Reshaping a nanobody against a FliJ family protein

The starting design is a 125-residue nanobody that sits with its binding loops against the helices of a flagellar FliJ family protein from Nocardioides. Every structure and outcome here is computed, and nothing has been measured.

Target sequence: MTHLDDRGLRAVARVRSVREQDSRIGLQQAVAQVRETTSALVVLEEQLESGVEALGVARGSLADFRALQLGVDALNRRVHESRSSLLAAEVVARAARDRWAADHSRLRAVETLLANRALERRREAARAEARELDDVAGRGWLRGRRAATERARSSRHSSGGAA

Starting nanobody: QVQLVETGGGLVQAGGSLRLSCAASGRITPGDPMAWFRQAPGTEREFVALIFFSGRAKYADSVKGRFVISRDNDKNMAYLQMNSLKSEDTAIYYCGAIINYTGPVKNLVKAIDYWGQGTQVTVSS

A model of the two together, with the target as the first chain:
């Protein structure tokens, strides 16, 4: 494939780079939501533990005990709601990671293809430069080297760089 | 009803490792916390580790630094990675779960609402 064919591949690389950056930001946001939801749940878990312990040692009026029990019941409901929120956030983060991984892989594939083609172009340029230096040296020496240069030109250009 | 199934037990050489798994099923809401206990012959059931839905964990002093508890909330699974195993770790390992707090909790064993049937871990010298 020629250097002009790389224009299309570089356009694909630019599009995939933008997409990969977008999905990476989405993953970062989803991970942040998991962290925030986890921190909120930890607070509720600790409050519920403290409330249950307070019930176990409560001394005072029946009204005081009933108020503690109602508080523990409310905390228990909030813990259940927070668990559901964290599970939902984790599902979102898993999906975001999968989207990013797919976009990253597609970007890497086109980048690898472009890098391999650029390497092959450099190899061809180096061989062409070596042939040019041989041609100059041959003209500065004797006509005898001219026949070898012509054979090298005719034979080497046909050899397999395809595949 | 919640059902708990332990797997991963077996025979292992001292210094080796095992990973226990606990699958919870039967309810929409996963158990919280999930805990591991162990019982050697002639002893009471001993607390090993517990993990909250948030990932917050607590360990018995005897296993700190050697055992790691983790959970997968999506799969309703808890895991116990046991490293640097000693002969003293030989026991039947039980998974337990607390589903609802309904009153004072003074003994963690008594607070467990559901227990698994256990998996044997044997550590040879």
């Amino acid at each position: 494939m020629t250097h002009l064919d790389d224009r299309g591949l570089r356009a694909v690389a630019r599009v995939r780079s933008v997409r990969e950056q977008d999905s990476r930001i989405g993953l970062q946001q989803a991970v942040a939501q998991v962290r925030e939801t986890t921190s909120a749940l930890v607070v509720l878990e600790e409050q519920l533990e403290s409330g249950v312990e307070a019930l176990g040692v409560a001394r005072g009026s029946l009204a005081d005990f009933r108020a503690l029990q109602l508080g523990v019941d409310a905390l228990n409901r909030r813990v259940h709601e927070s668990r559901s929120s964290l599970l939902a956030a984790e599902v979102v983060a898993r999906a975001a990671r999968d989207r990013w991984a797919a976009d990253h892989s597609r970007l890497r594939a086109v980048e690898t293809l472009l890098a391999n083609r650029a390497l092959e172009r450099r190899r061809e340029a180096a061989r062409a430069e070596a042939r040019e230096l041989d041609d100059v040296a041959g003209r500065g020496w004797l006509r005898g080297r001219r026949a070898a240069t012509e054979r090298a030109r005719s034979s080497r250009h046909s050899s397999g760089g395809a595949a | 009803q919640v059902q708990l199934v332990e797997t991963g037990g077996g025979l292992v050489q001292a210094g080796g490792s095992l990973r226990l798994s606990c699958a919870a099923s039967g309810r929409i809401t996963p158990g919280d916390p999930m805990a591991w206990f162990r019982q050697a012959p002639g002893t009471e059931r001993e607390f090993v580790a517990l993990i909250f839905f948030s990932g917050r964990a607590k360990y018995a002093d005897s296993v700190k630094g050697r055992f790691v508890i983790s959970r997968d909330n999506d799969k309703n699974m808890a895991y116990l990675q046991m490293n640097s195993l000693k002969s003293e770790d030989t026991a039947i390992y039980y998974c337990g779960a607390i589903i609802n707090y309904t009153g004072p909790v003074k003994n963690l064993v008594k607070a467990i609402d559901y227990w698994g049937q256990g998996t044997q871990v044997t550590v040879s010298s």

Numbering runs sequentially along each chain, without an antibody scheme. In the nanobody's CDR2 loop, Phe52 rests on target Glu45, Phe53 lies against Leu41, Arg83 and Leu86, and Ser54 hydrogen-bonds to Glu45. Arg56 forms salt bridges with target Glu45 and Glu49, and Lys58 pairs with Glu49.

Elsewhere, Asp32 in CDR1 pairs with target Arg83 but sits near the like-charged Glu45. Tyr101 in CDR3 meets target Val52, and framework Asp74 pairs with target Arg94. A script chooses the substitutions, and each variant is built from and compared with the incumbent, the best design so far.

Is this binder improved by P30M/Y101L?

Result: It appears so in the prediction, and the variant becomes the incumbent. Leu101 keeps the tyrosine's contact with target Val52, adds Leu48 and makes a backbone hydrogen bond to Asn76. Met30, like the proline, only grazes target Arg83. Leucine may fit this aliphatic patch better, though neither substitution is tested alone.

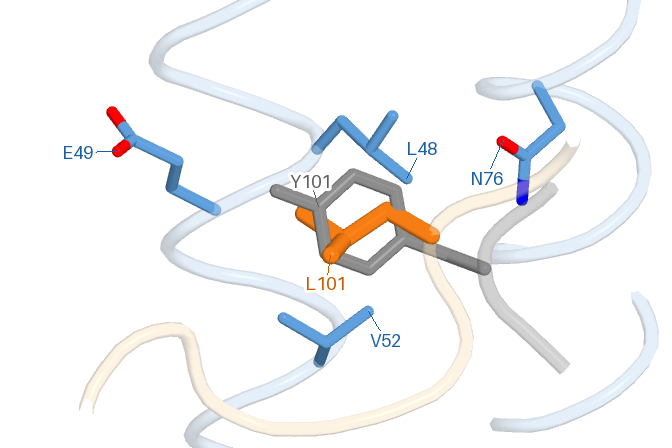
Y101L beside target Leu48, Glu49, Val52 and Asn76, with the old side chain gray, the new one orange and target residues blue. Here and below, any dashes link polar atoms that lie close in one sampled model; the text counts only contacts that most of the models share.

Is R56K/N100D a gain, a loss or neutral for binding?

Result: A large predicted loss. The nanobody can no longer be placed reliably. In the incumbent, Arg56 bridges target Glu45 and Glu49, and Asn100 hydrogen-bonds to target His80. Lysine keeps the charge but lacks arginine's broad hydrogen-bonding group, while aspartate loses asparagine's donor, so either could be responsible.

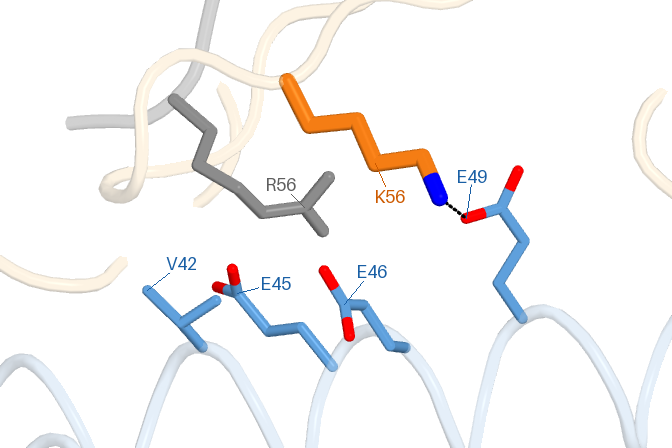
R56K with target Val42, Glu45, Glu46 and Glu49.

How does F52H/F53L/S54G affect recognition of the target?

Result: Predicted recognition suffers badly, with no dependable pose. The variant replaces the phenyl rings covering target Leu41, Glu45, Glu49, Arg83 and Leu86, and removes the serine hydroxyl bonded to Glu45. That probably weakens packing and hydrogen bonding together.

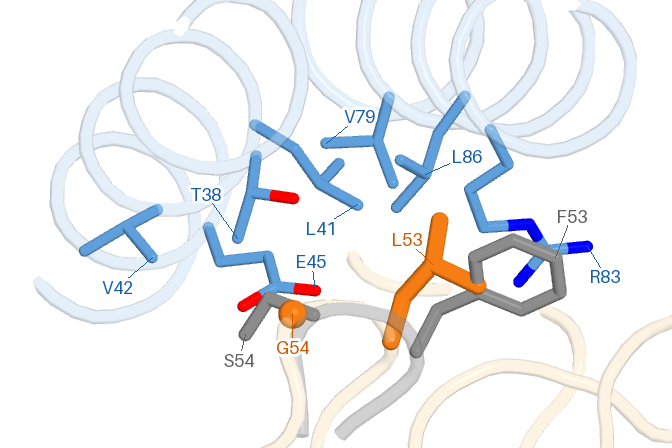
F53L/S54G laid onto the incumbent's pose, near target Leu41, Glu45, Arg83 and Leu86.

Does F52H/R56Q/L101A enhance affinity, reduce it or leave it alone?

Result: It sharply reduces predicted affinity, and the pose becomes uncertain. Neutral glutamine cannot reproduce Arg56's salt bridges, alanine has less reach than leucine toward target Leu48 and Val52, and histidine alters the ring over target Glu45. Their separate costs are unknown.

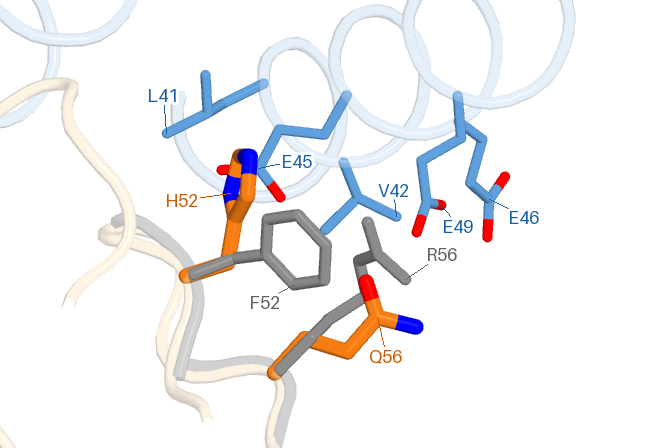
F52H/R56Q overlaid on the incumbent's pose, near target Val42, Glu45 and Glu49.

Does T29G/M30P/D32A retain, exceed or fall short of the incumbent's binding?

Result: It retains roughly the same predicted binding, so the incumbent stays. Ala32 gives up the salt bridge to target Arg83 but removes a negative charge near Glu45. Pro30 meets target Leu87, and binder position 29 still makes no lasting contact. Gains and losses may cancel.

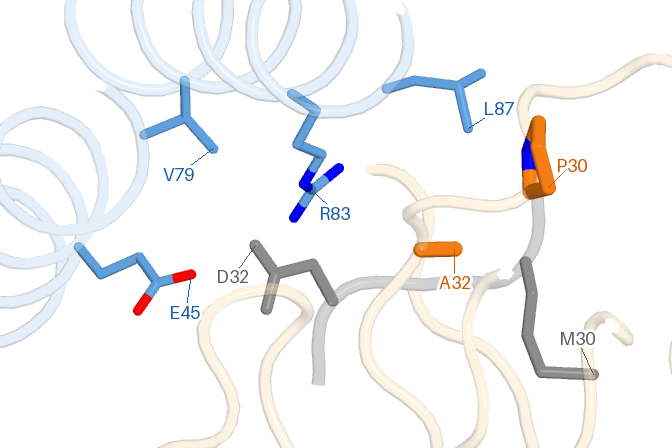
M30P/D32A with target Glu45, Val79, Arg83 and Leu87.

Is binding better after D32A alone, or not?

Result: Predicted to be better, yes, and Ala32 is carried forward. Alanine only brushes target Arg83, so relieving repulsion from Glu45 plausibly outweighs the lost salt bridge, although nearby contacts also shift. The comparison suggests that T29G/M30P offsets this benefit in the previous variant.

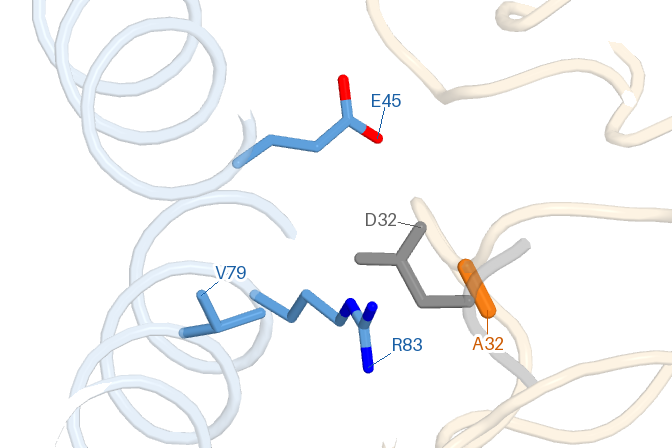
D32A with target Glu45, Val79 and Arg83.

Does I28S/L101N/T102V improve the binder?

Result: It appears not, as predicted binding worsens. Asn101 touches target Asn76 but loses leucine's contacts with Leu48 and Val52. Val102 picks up Leu48 and a backbone hydrogen bond to Asn76, while Ser28 skims target Arg83. These additions may be too little to replace the leucine.

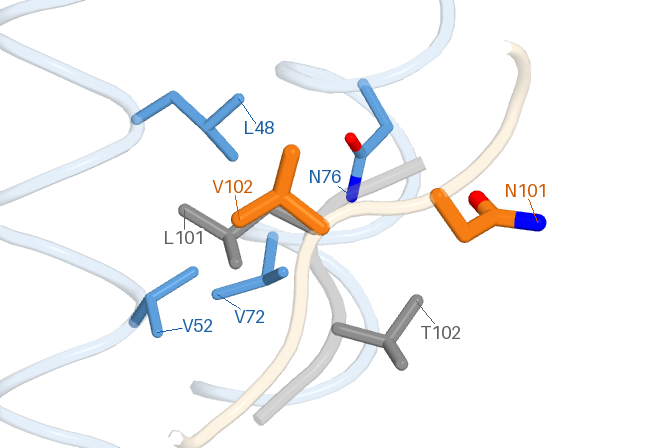
L101N/T102V with target Leu48, Val52, Val72 and Asn76.

Should G31V/P33I/I99E be labelled a gain, a loss or neutral?

Result: A predicted gain, and all three substitutions join the incumbent. Their own contacts do not explain it: positions 31 and 99 lose backbone hydrogen bonds to target Arg83, and Ile33 makes no consistent contact. However, binder Met30 and Phe53 now lie against Arg83, with Met30 adding a backbone hydrogen bond, so the benefit may come from loop rearrangement.

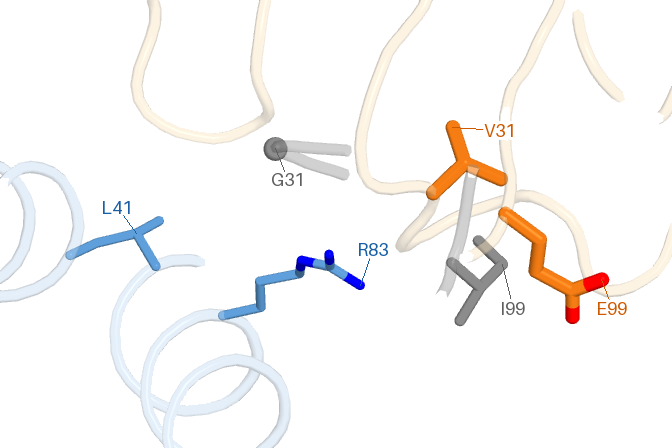
G31V/I99E with target Leu41 and Arg83.

What does F53H/P104L do to recognition?

Result: Modelled recognition suffers severely, leaving no trustworthy placement. Phe53 in the incumbent lies among target Leu41, Arg83 and Leu86, a setting that may suit polar histidine poorly. Pro104 rests on target Leu55 and Gly56, and replacing its rigid ring could also loosen CDR3.

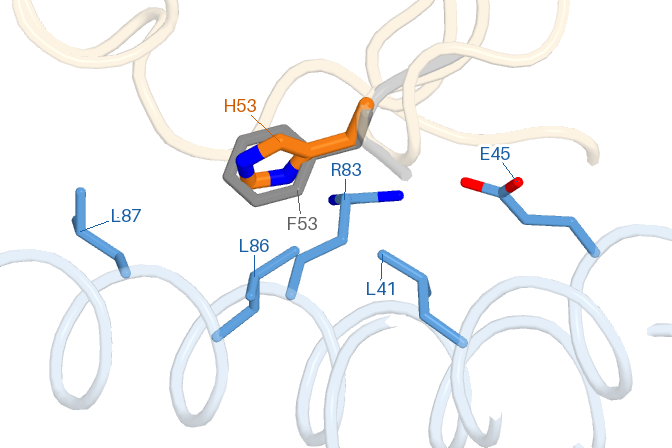
F53H with target Leu41, Glu45, Arg83 and Leu86.

Is E99D affinity-enhancing, affinity-reducing or affinity-neutral?

Result: Essentially neutral in the prediction, so Glu99 stays. Both acids make only glancing contact with target Arg83, and shortening a side chain this peripheral seems to matter little.

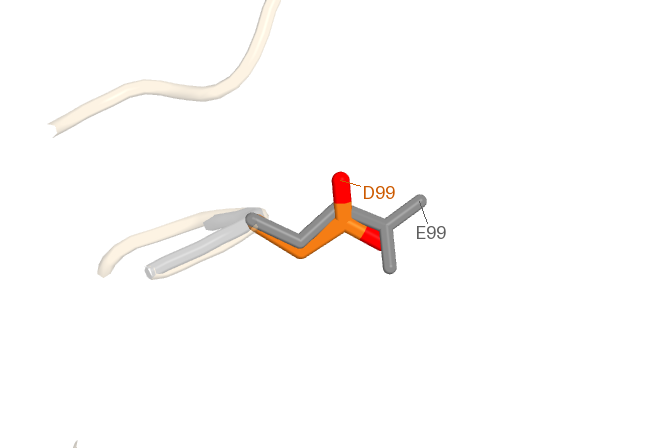
E99D, with no target residue close enough to draw.

Does S54Y/N100V match, exceed or fall short of the incumbent?

Result: Its predicted binding falls far short, and no reliable pose emerges. Ser54 fits against target Leu41 and Val42 while bonding to Glu45, where tyrosine may be too bulky. Valine's side chain also cannot supply the hydrogen bonds that Asn100 makes to target His80 and Arg83.

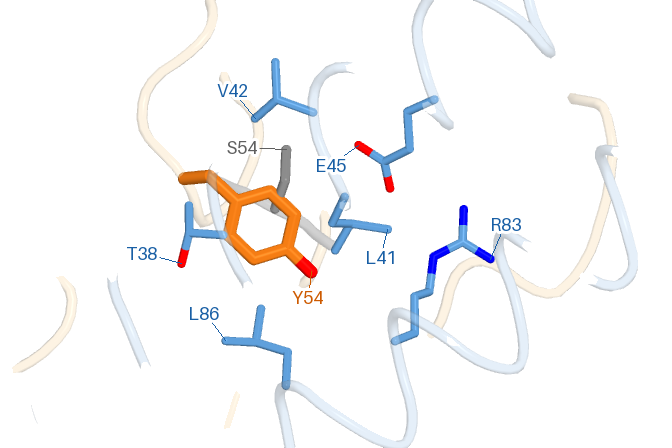
S54Y with target Thr38, Leu41, Val42 and Glu45.

Is binding better after F53D/L101Y/T102V?

Result: No, it is predicted to be far worse, with the pose in doubt. Aspartate puts a negative charge where Phe53 meets target leucines, close to Glu45. That is the likeliest cause, since Tyr101 and Val102 each appear in earlier designs that keep a defined interface, but it is not isolated.

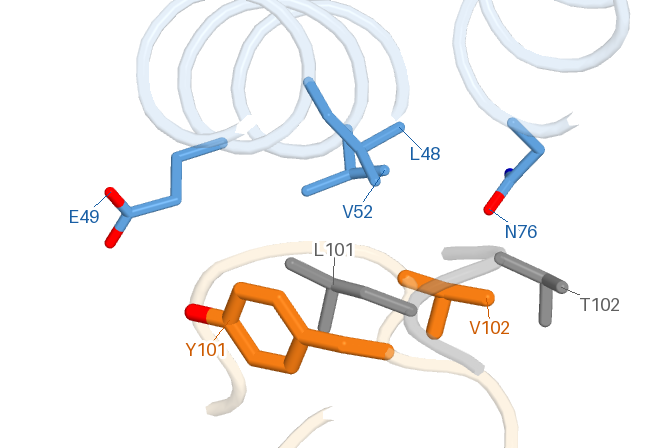
L101Y/T102V laid onto the incumbent's pose, near target Leu48, Glu49, Val52 and Asn76.

Is the binder improved by M30P?

Result: Apparently not, since predicted binding weakens. Met30 by now lies along target Arg83, Ser84 and Leu87, with a backbone hydrogen bond to Arg83, whereas proline scarcely reaches Arg83. Binder Asn73 also loses its hydrogen bond to target Glu90. This single reversion supports methionine in the present loop, probably for its reach and flexibility.

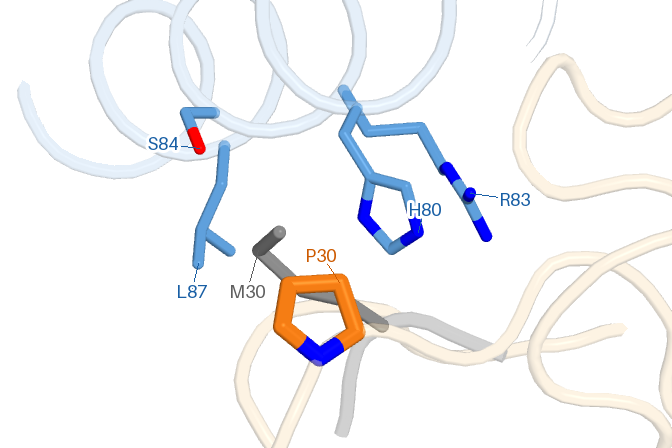
M30P with target His80, Arg83, Ser84 and Leu87.

Does F52H/F53M count as a gain, a loss or neutral?

Result: A large computed loss, without a convincing pose. Methionine is hydrophobic but may not reproduce Phe53's flat surface against target Leu41, Arg83 and Leu86. Replacing Phe52, which covers target Glu45 and Glu49, could equally be responsible.

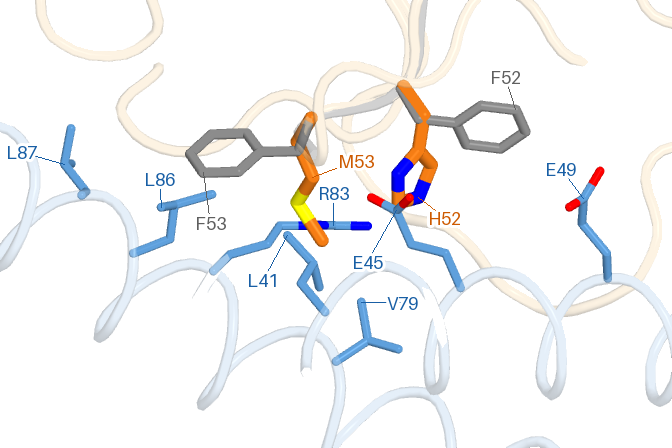
F52H/F53M overlaid on the incumbent's pose, near target Leu41, Glu45, Glu49 and Leu86.

How well does S54A/N100S/L101Q recognise the target?

Result: Predicted recognition suffers, though a pose survives. Ala54 keeps its packing and its backbone bond to target Glu45 but loses the hydroxyl's hydrogen bond. Ser100 lets go of target His80 and Arg83. Gln101 keeps the backbone bond to target Asn76 while losing Leu48, Glu49 and Val52. Any of these losses could contribute.

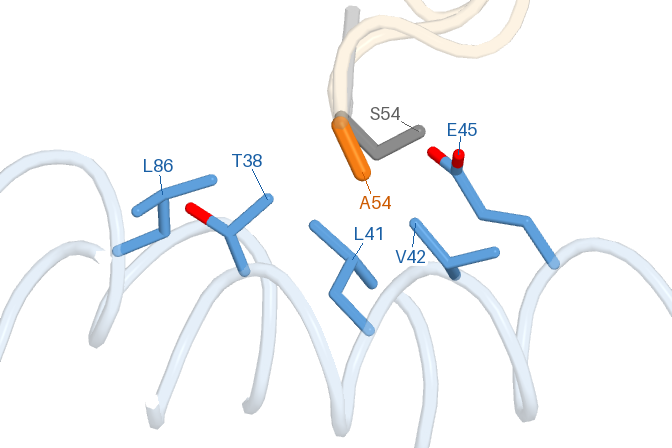
S54A with target Leu41, Val42 and Glu45.

Does V31I raise affinity, lower it or leave it unchanged?

Result: Predicted affinity is about the same, and Val31 stays. Valine only brushes target Arg83, and isoleucine has no persistent contact, so the extra carbon apparently finds nothing useful to cover.

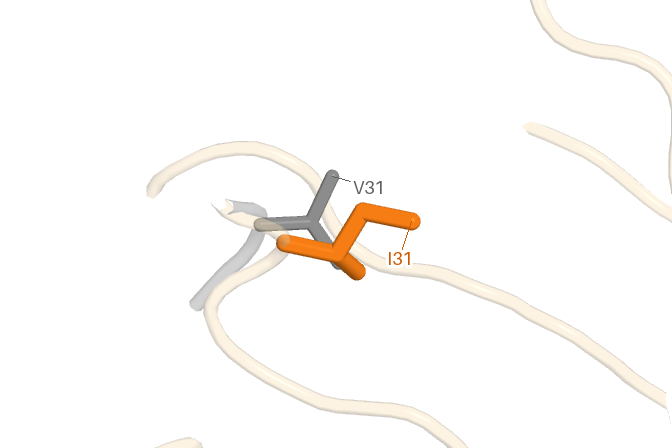
V31I, with no target residue near enough to show.

Does F53N/S54Y/R56Y exceed, retain or fall short of the incumbent's binding?

Result: It falls far short in the prediction and cannot be positioned with confidence. The variant removes the ring against target Leu41 and Leu86, enlarges the small residue beside Glu45, and loses the positive charge bridging Glu45 and Glu49. Shape and charge complementarity probably both suffer.

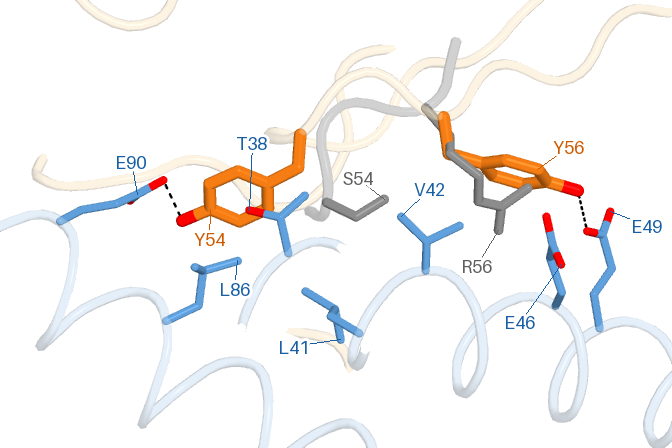
S54Y/R56Y with target Leu41, Val42, Glu46 and Glu49.

Is binding better with F52H/S54R/P104I, or not?

Result: No, it is expected to be much worse, and the placement is unreliable. Arginine might seem suited to target Glu45, but it may not fit the space Ser54 occupies. Phe52 and Pro104, both in contact with the target, are replaced too, so the cause stays unresolved.

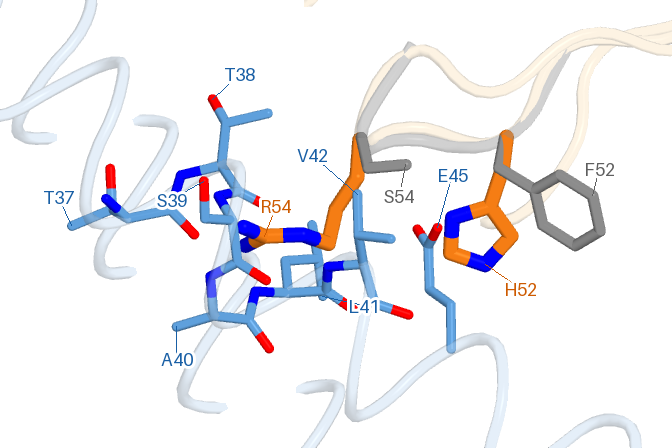
F52H/S54R laid onto the incumbent's pose, near target Thr38, Leu41, Val42 and Glu45.

The best design overall carries P30M/G31V/D32A/P33I/I99E/Y101L. It is predicted to bind far better than the starting nanobody, and its interface is modelled with confidence.

Final sequence: QVQLVETGGGLVQAGGSLRLSCAASGRITMVAIMAWFRQAPGTEREFVALIFFSGRAKYADSVKGRFVISRDNDKNMAYLQMNSLKSEDTAIYYCGAIENLTGPVKNLVKAIDYWGQGTQVTVSS

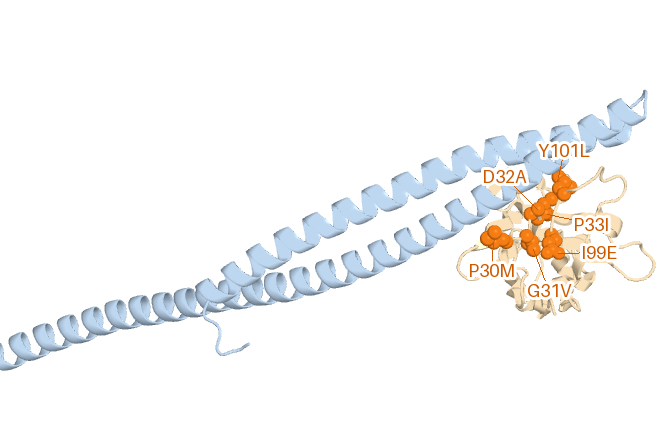
The final complex, with the target pale blue, the binder pale orange and side chains that differ from the start as orange spheres.

Against this target, the predictions favor keeping the binder's CDR2 intact. That means phenylalanines at 52 and 53 to cover the helical surface, a small hydrogen-bonding serine at 54, and positive Arg56 and Lys58 facing the target's Glu45 and Glu49 patch. Support for the first four comes from combined substitutions, and for Lys58 from its contact alone.

Around that core, they favor aliphatic Leu101 against target Leu48 and Val52, flexible Met30 along target Arg83 to Leu87, and small, neutral Ala32. Asn100's amide beside target His80 and Pro104's ring against target Leu55 also look worth keeping. Val31, Ile33 and Glu99 help as a group, probably indirectly, and positions 31 and 99 tolerate conservative swaps.

The predictions argue against placing an acid near target Glu45, even one that gains a salt bridge. They also disfavor combinations that replace the CDR2 phenylalanines or Arg56, put bulk at 54, or exchange Leu101 for a small or polar side chain.